Client: My target is a DUF192 domain-containing protein from Rhodomicrobium: MIFNRASLTIETANGPVPLDVEIADTDSKREQGLMFRRSLAENQGMIFLFGREREITMWMKNTFIPLDMVFIGDDWRVVSIAQNAEPFSIDVISSRRPASRVLEIGAGQARKLGLKVGDRVSLKK

The starting nanobody, numbered sequentially along its chain, is: QVQLQESGGGLVQAGGSLRLSCKASGISDIFDLMTWYRQAPGKERELVALITEGGRTKTVDSVKGRFTISRDNVQNTVYLEMNNLKPEDTAVYYCNAFRGGYIVLYWGQGTQVTVSS

Folding the sequences together gives this model.
Amino acid sequence: MIFNRASLTIETANGPVPLDVEIADTDSKREQGLMFRRSLAENQGMIFLFGREREITMWMKNTFIPLDMVFIGDDWRVVSIAQNAEPFSIDVISSRRPASRVLEIGAGQARKLGLKVGDRVSLKK
Amino acid sequence: QVQLQESGGGLVQAGGSLRLSCKASGISDIFDLMTWYRQAPGKERELVALITEGGRTKTVDSVKGRFTISRDNVQNTVYLEMNNLKPEDTAVYYCNAFRGGYIVLYWGQGTQVTVSS
């Protein structure tokens, strides 16, 4: 399966943070996600795009890479962040608020990059 | 697309039992994870139990030993067998289903469970 790539920027209090992301914008791409991936670079991630704003839940099905999950609303602002999702966990991780997008990055990156609820995200294809 | 319908709730005395069902329709694929949640008045929605396609399960400590989750992959149905019910189990119960590692397909309308003392 081949994912399209894009440039994603997060406007943090410490300035803009650029990421090189893969886009999961179809049912099959979202179902696959980052499953079976062996590594993810610090400047890389995957953005999941959903059709409507609602509570999103995720789990670490077949996922080797520990992840941070950044939930993003229709207004392209961060609504919640779940940190340090463990490989292969069957725990369910909720956005807890309506969201329409999820950015998955390596565990610890949300803290390292200073990401906060309310930060604006932009995507340039 | 996919629809989830919860059933089997009702009014029961403490110590009693209920069996909840959740049928997924609108797709023939087996779901990778199926879950039960509950929400009591004035409280946040909480996970109660989950089951994977492969049969791995997890239940929260407050219902461990009393609730059992199971699934019928042919019928795309998940069950919650609730035994030794207590008044604190009173809530609206919701099911959910996952394909891949993402997304709640639905929050249904739920099914009310009321446990009287």

Where does it sit?

Consultant: Its CDR3 loop pairs backbones with target Thr57 and Trp59, while CDR2 covers target Ile90 and CDR1 reaches target Trp59 and Lys61. All structures and binding effects here are computed, and would need confirming by experiment.

Client: Taking that nanobody as the reference, what about Gly100 to Val with Ile103 to Val?

Consultant: This mutant ranks lower. In the reference, these CDR3 residues hydrogen-bond through their backbones to target Trp59 and Thr57, respectively. The mutant cannot be placed reliably, and neither mutation can be blamed alone.

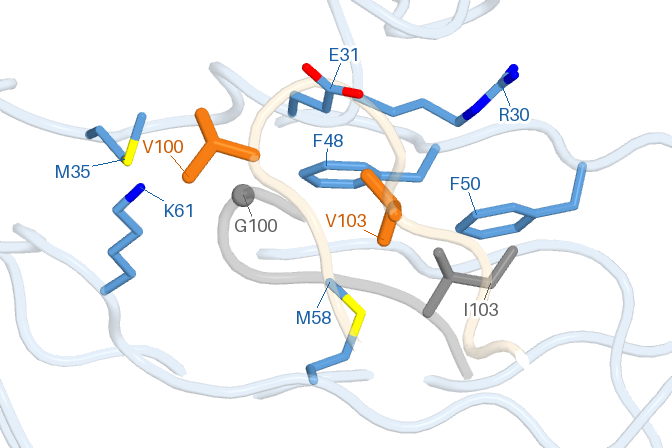
Gly100 to Val and Ile103 to Val overlaid on the reference pose, with old side chains gray, new ones orange, and target residues including Met35 and Met58 blue. Each close-up shows one of several predicted models, with close polar atoms joined by dashes; a bond that most other predictions lack is treated as absent in the text.

Client: And Leu33 to Lys with Lys58 to Arg?

Consultant: Computed binding goes down. Leu33 in CDR1 rests against target Trp59, and Lys58 in CDR2 forms a salt bridge with target Asp91. A charge beside that aromatic ring may be costly, but the mutant has no dependable structure to check.

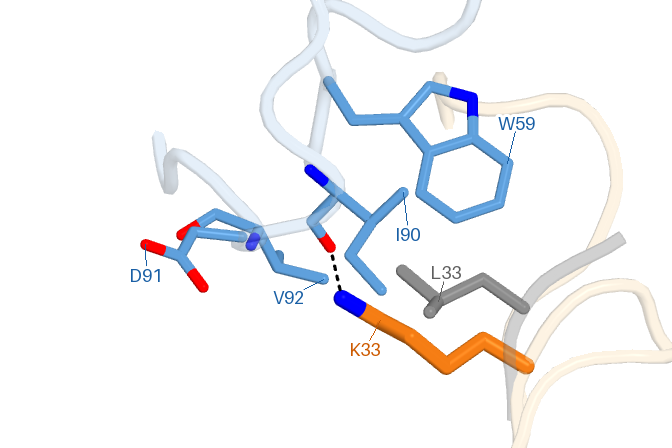
Leu33 to Lys, with target Trp59, Ile90, Asp91 and Val92.

Client: What does Tyr102 to Ser do?

Consultant: It is predicted to be deleterious. This CDR3 tyrosine lies among target Arg30, Glu31, Phe50 and Met58. The mutant's placement is uncertain, but serine is probably too small to span that surface.

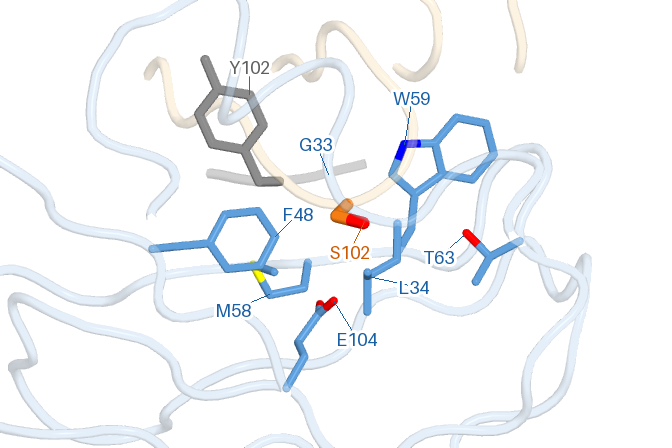
Tyr102 to Ser, with target Phe48, Met58 and Trp59.

Client: How about Arg99 to Lys with Gly101 to Val?

Consultant: The pair ranks higher and becomes the reference. In CDR3, Lys99 still touches target Glu31, though without arginine's salt bridge. Val101 adds a backbone hydrogen bond to that glutamate and reaches target Met35 and Phe48, while binder Phe98 loses contact with target Met58. Filling a hydrophobic patch plausibly helps, although neither mutation is isolated.

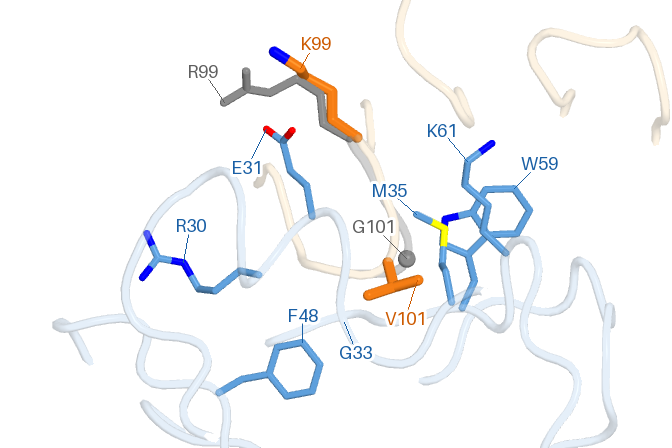
Arg99 to Lys and Gly101 to Val, with target Glu31, Met35 and Phe48.

Client: What happens with Leu33 to Met?

Consultant: Computed binding goes up, so the methionine is carried forward. Leucine touches only target Trp59, whereas methionine also reaches target Ile90 and Val92. Its longer, flexible side chain seems to follow this nonpolar surface better.

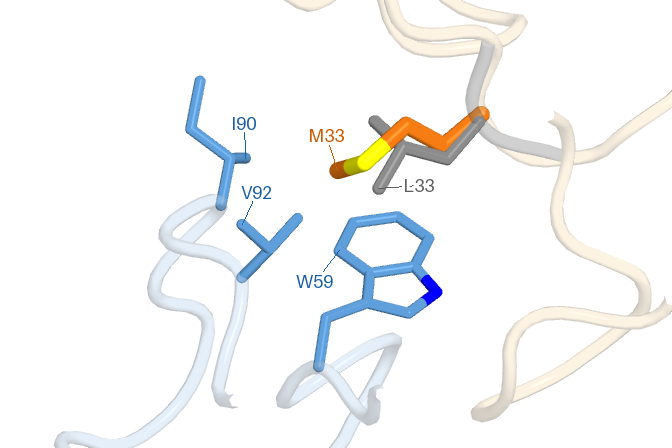
Leu33 to Met, with target Trp59, Ile90 and Val92.

Client: And Thr52 to Asn with Tyr102 to Arg?

Consultant: That mutant ranks far lower. In CDR2, Asn52 keeps target Trp59 but loses Ile90, and binder Arg56 loses a hydrogen bond to target Phe88. Arg102 gives up target Met58 and brings a positive charge close to target Arg30. Repulsion and poorer packing could both contribute.

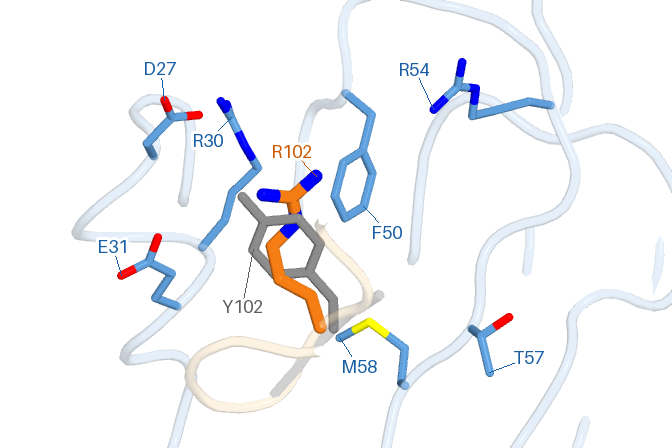
Tyr102 to Arg, with target Arg30, Glu31, Phe50 and Met58.

Client: What about Lys99 to Leu with Tyr102 to Pro?

Consultant: It is predicted to bind much more weakly, and no reliable arrangement emerges. The mutations remove the lysine lying against target Glu31 and the ring against target Phe50 and Met58. Proline might also distort the loop, but the effects cannot be separated.

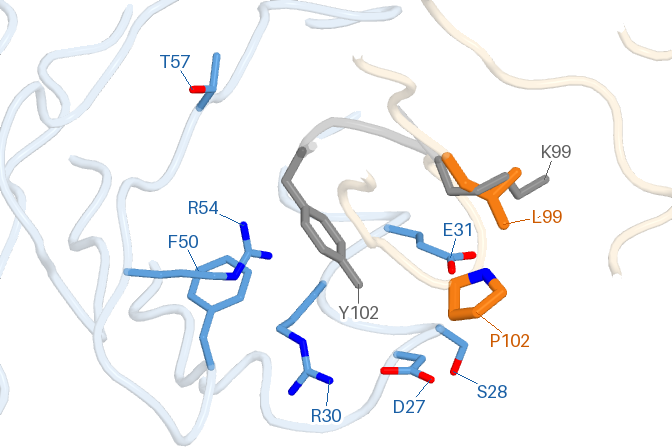
Lys99 to Leu and Tyr102 to Pro overlaid on the reference pose, with target Arg30, Glu31 and Phe50.

Client: How does Gly100 to Phe fare?

Consultant: Computed binding drops sharply. Glycine's backbone bonds to target Trp59, and this stretch of CDR3 may lack room for a ring or need glycine's unusual backbone angles. The mutant's geometry is too uncertain to tell.

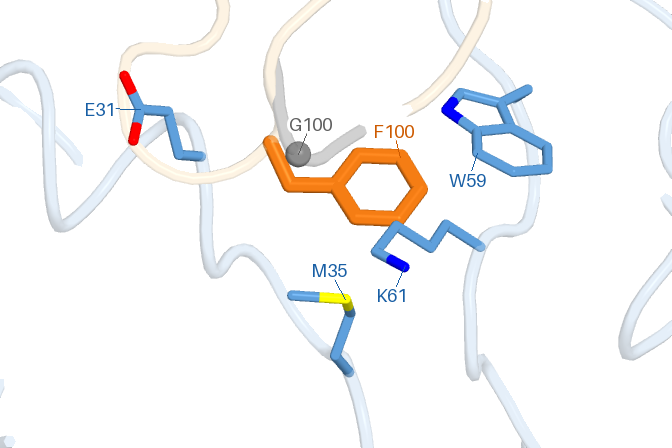
Gly100 to Phe overlaid on the reference pose, with target Glu31, Met35, Trp59 and Lys61.

Client: And Val101 to Trp?

Consultant: It ranks lower. Tryptophan keeps target Phe48 and Trp59, touches Glu31 and Met58, and hydrogen-bonds to the target backbone at Arg30 and Glu31. However, valine's contact with target Met35 and its backbone pairing with Glu31 disappear. Binder Lys99 and Tyr102 also lose that glutamate, and binder Glu53 loses a salt bridge to target Lys61. The extra bulk appears to unsettle its neighbors.

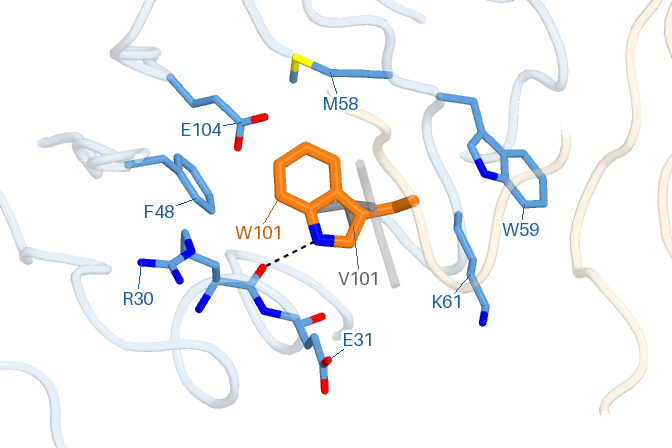
Val101 to Trp, with target Arg30, Glu31, Phe48 and Met58.

Client: What about Thr35 to Ser?

Consultant: This mutation is predicted to be deleterious. Neither residue at this CDR1 position touches the target consistently. The bridge from binder Glu53 to target Lys61 is lost, but direct contacts offer no explanation.

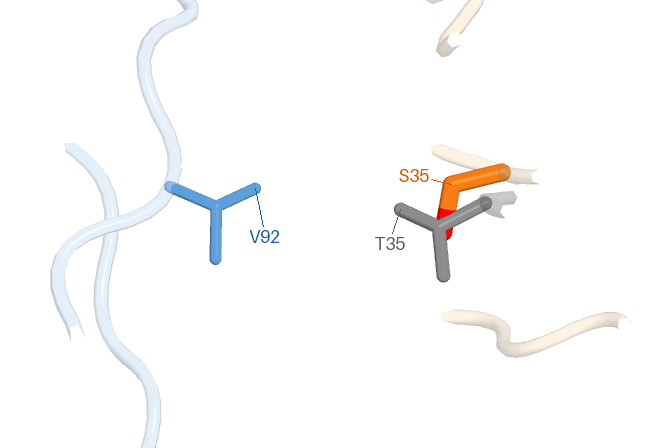
Thr35 to Ser, with target Val92.

Client: What comes of Arg56 to Tyr?

Consultant: A large fall in computed binding. This CDR2 arginine lies against target Ile90 and hydrogen-bonds to the backbone of target Phe88. Tyrosine does neither, and binder Glu53 again loses its bridge. A long, flexible hydrogen-bond donor seems to suit this spot better than a rigid ring.

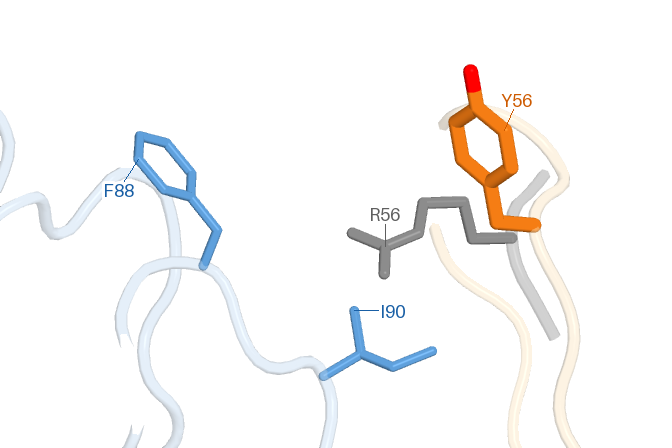
Arg56 to Tyr, with target Phe88 and Ile90.

Client: And Ile103 to Glu?

Consultant: The mutant is predicted to bind more tightly and becomes the reference. Glutamate preserves the backbone pairing with target Thr57, adding packing and another hydrogen bond there. A polar side chain plausibly suits threonine's hydroxyl better than isoleucine does.

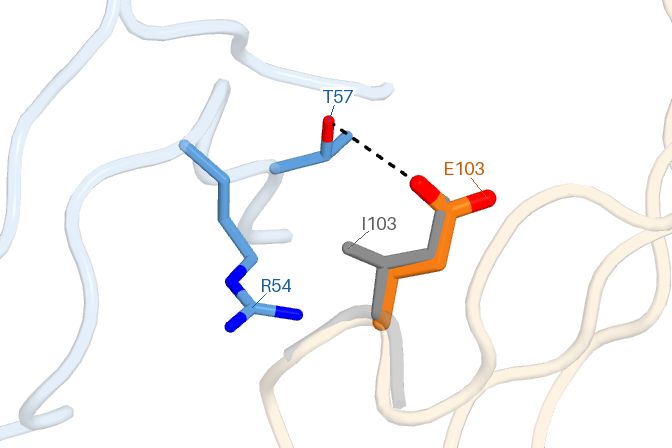
Ile103 to Glu, with target Arg54 and Thr57.

Client: How about Gly54 to Asp with Leu105 to Pro?

Consultant: Together they are predicted to be beneficial, and both are kept. Binder position 54, in CDR2, makes no lasting contact either way. In CDR3, Leu105 no longer holds its starting backbone hydrogen bond to target Arg54; proline restores it and nestles against that arginine, although binder Glu103 loses its extra hydrogen bond. Proline may steady the loop, but its share of the gain is unknown.

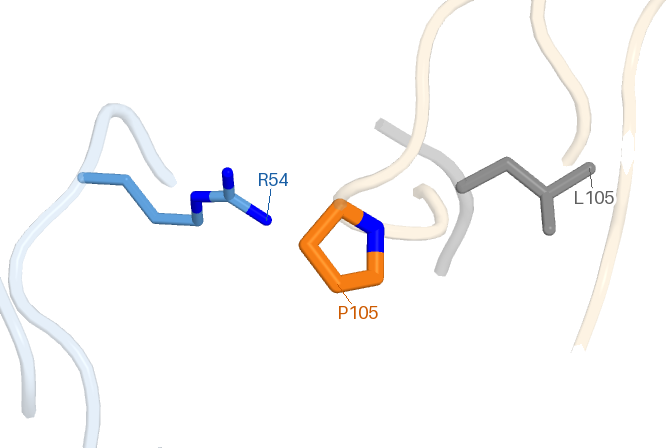
Leu105 to Pro, with target Arg54.

Client: What does Gly100 to Ser do?

Consultant: It ranks far lower. With no trustworthy placement, the fate of the backbone bond to target Trp59 is unclear. Since even a small side chain is costly, the loop probably depends on glycine's flexibility or a very close fit.

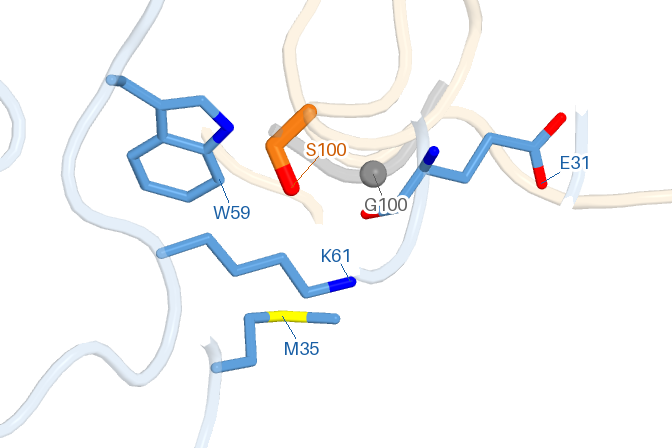
Gly100 to Ser overlaid on the reference pose, with target Glu31, Met35, Trp59 and Lys61.

Client: And Tyr102 to Lys with Glu103 to Asp?

Consultant: Computed binding goes down steeply. Lys102 keeps target Met58 and finds Phe48 and a salt bridge with target Glu104, but abandons Arg30, Glu31 and Phe50. The shorter Asp103 retains only backbone pairing with target Thr57. Binder Val101 trades target Phe48 for Lys61, and binder Pro105 loses its hydrogen bond. Salt bridges from binder Arg45 and Glu53 to target Glu55 and Lys61 return, apparently without compensating.

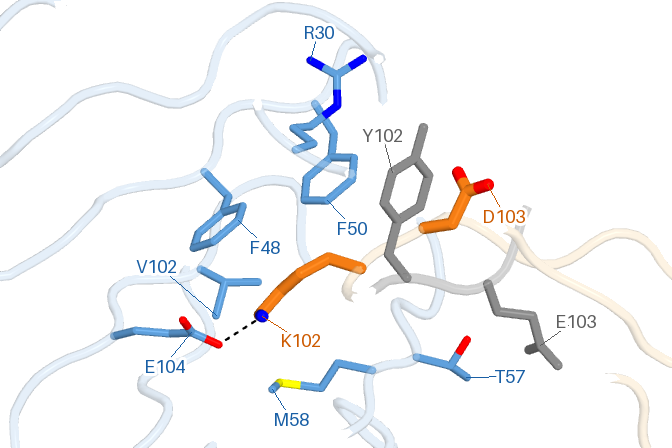
Tyr102 to Lys and Glu103 to Asp, with target Phe48, Thr57, Met58 and Glu104.

Client: Which design ranks highest overall?

Consultant: The one carrying Leu33 to Met, Gly54 to Asp, Arg99 to Lys, Gly101 to Val, Ile103 to Glu and Leu105 to Pro. It ranks far above the start, with a confidently predicted interface. Its sequence is: QVQLQESGGGLVQAGGSLRLSCKASGISDIFDMMTWYRQAPGKERELVALITEDGRTKTVDSVKGRFTISRDNVQNTVYLEMNNLKPEDTAVYYCNAFKGVYEVPYWGQGTQVTVSS

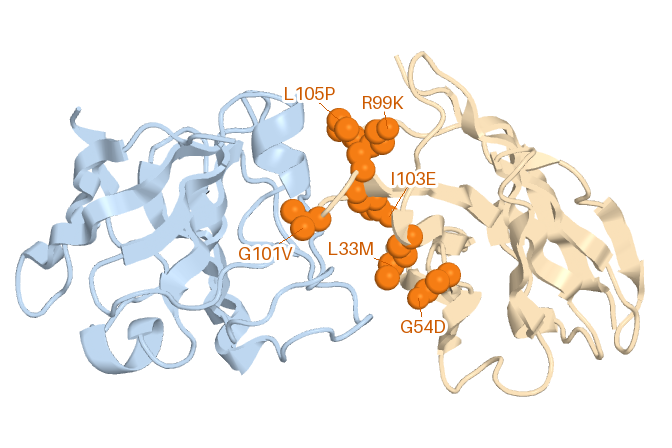
The final complex, with the target pale blue, the binder pale orange, and side chains that differ from the start as orange spheres.

Client: So what does this target want from a binder?

Consultant: The predictions favor a CDR3 whose backbone pairs with target Glu31, Thr57 and Trp59. Within that loop they favor glycine at 100, a compact hydrophobic residue at 101 against target Met35 and Phe48, tyrosine at 102, and glutamate at 103 beside target Thr57. Proline at 105 fits against target Arg54, though its evidence comes from a paired change.

Around target Trp59, Ile90 and Val92, they favor flexible, nonpolar Met33 and long, hydrogen-bonding Arg56 on the binder. Binder Phe98 covers this patch too, and binder Asp32 and Lys58 supply salt bridges, but none of these three is varied alone.

They disfavor side chains at binder position 100, excess bulk at 101, replacing Tyr102 or Arg56, and trimming Thr35 to serine. Extra polar contacts do not appear to repay the loss of well-fitted packing.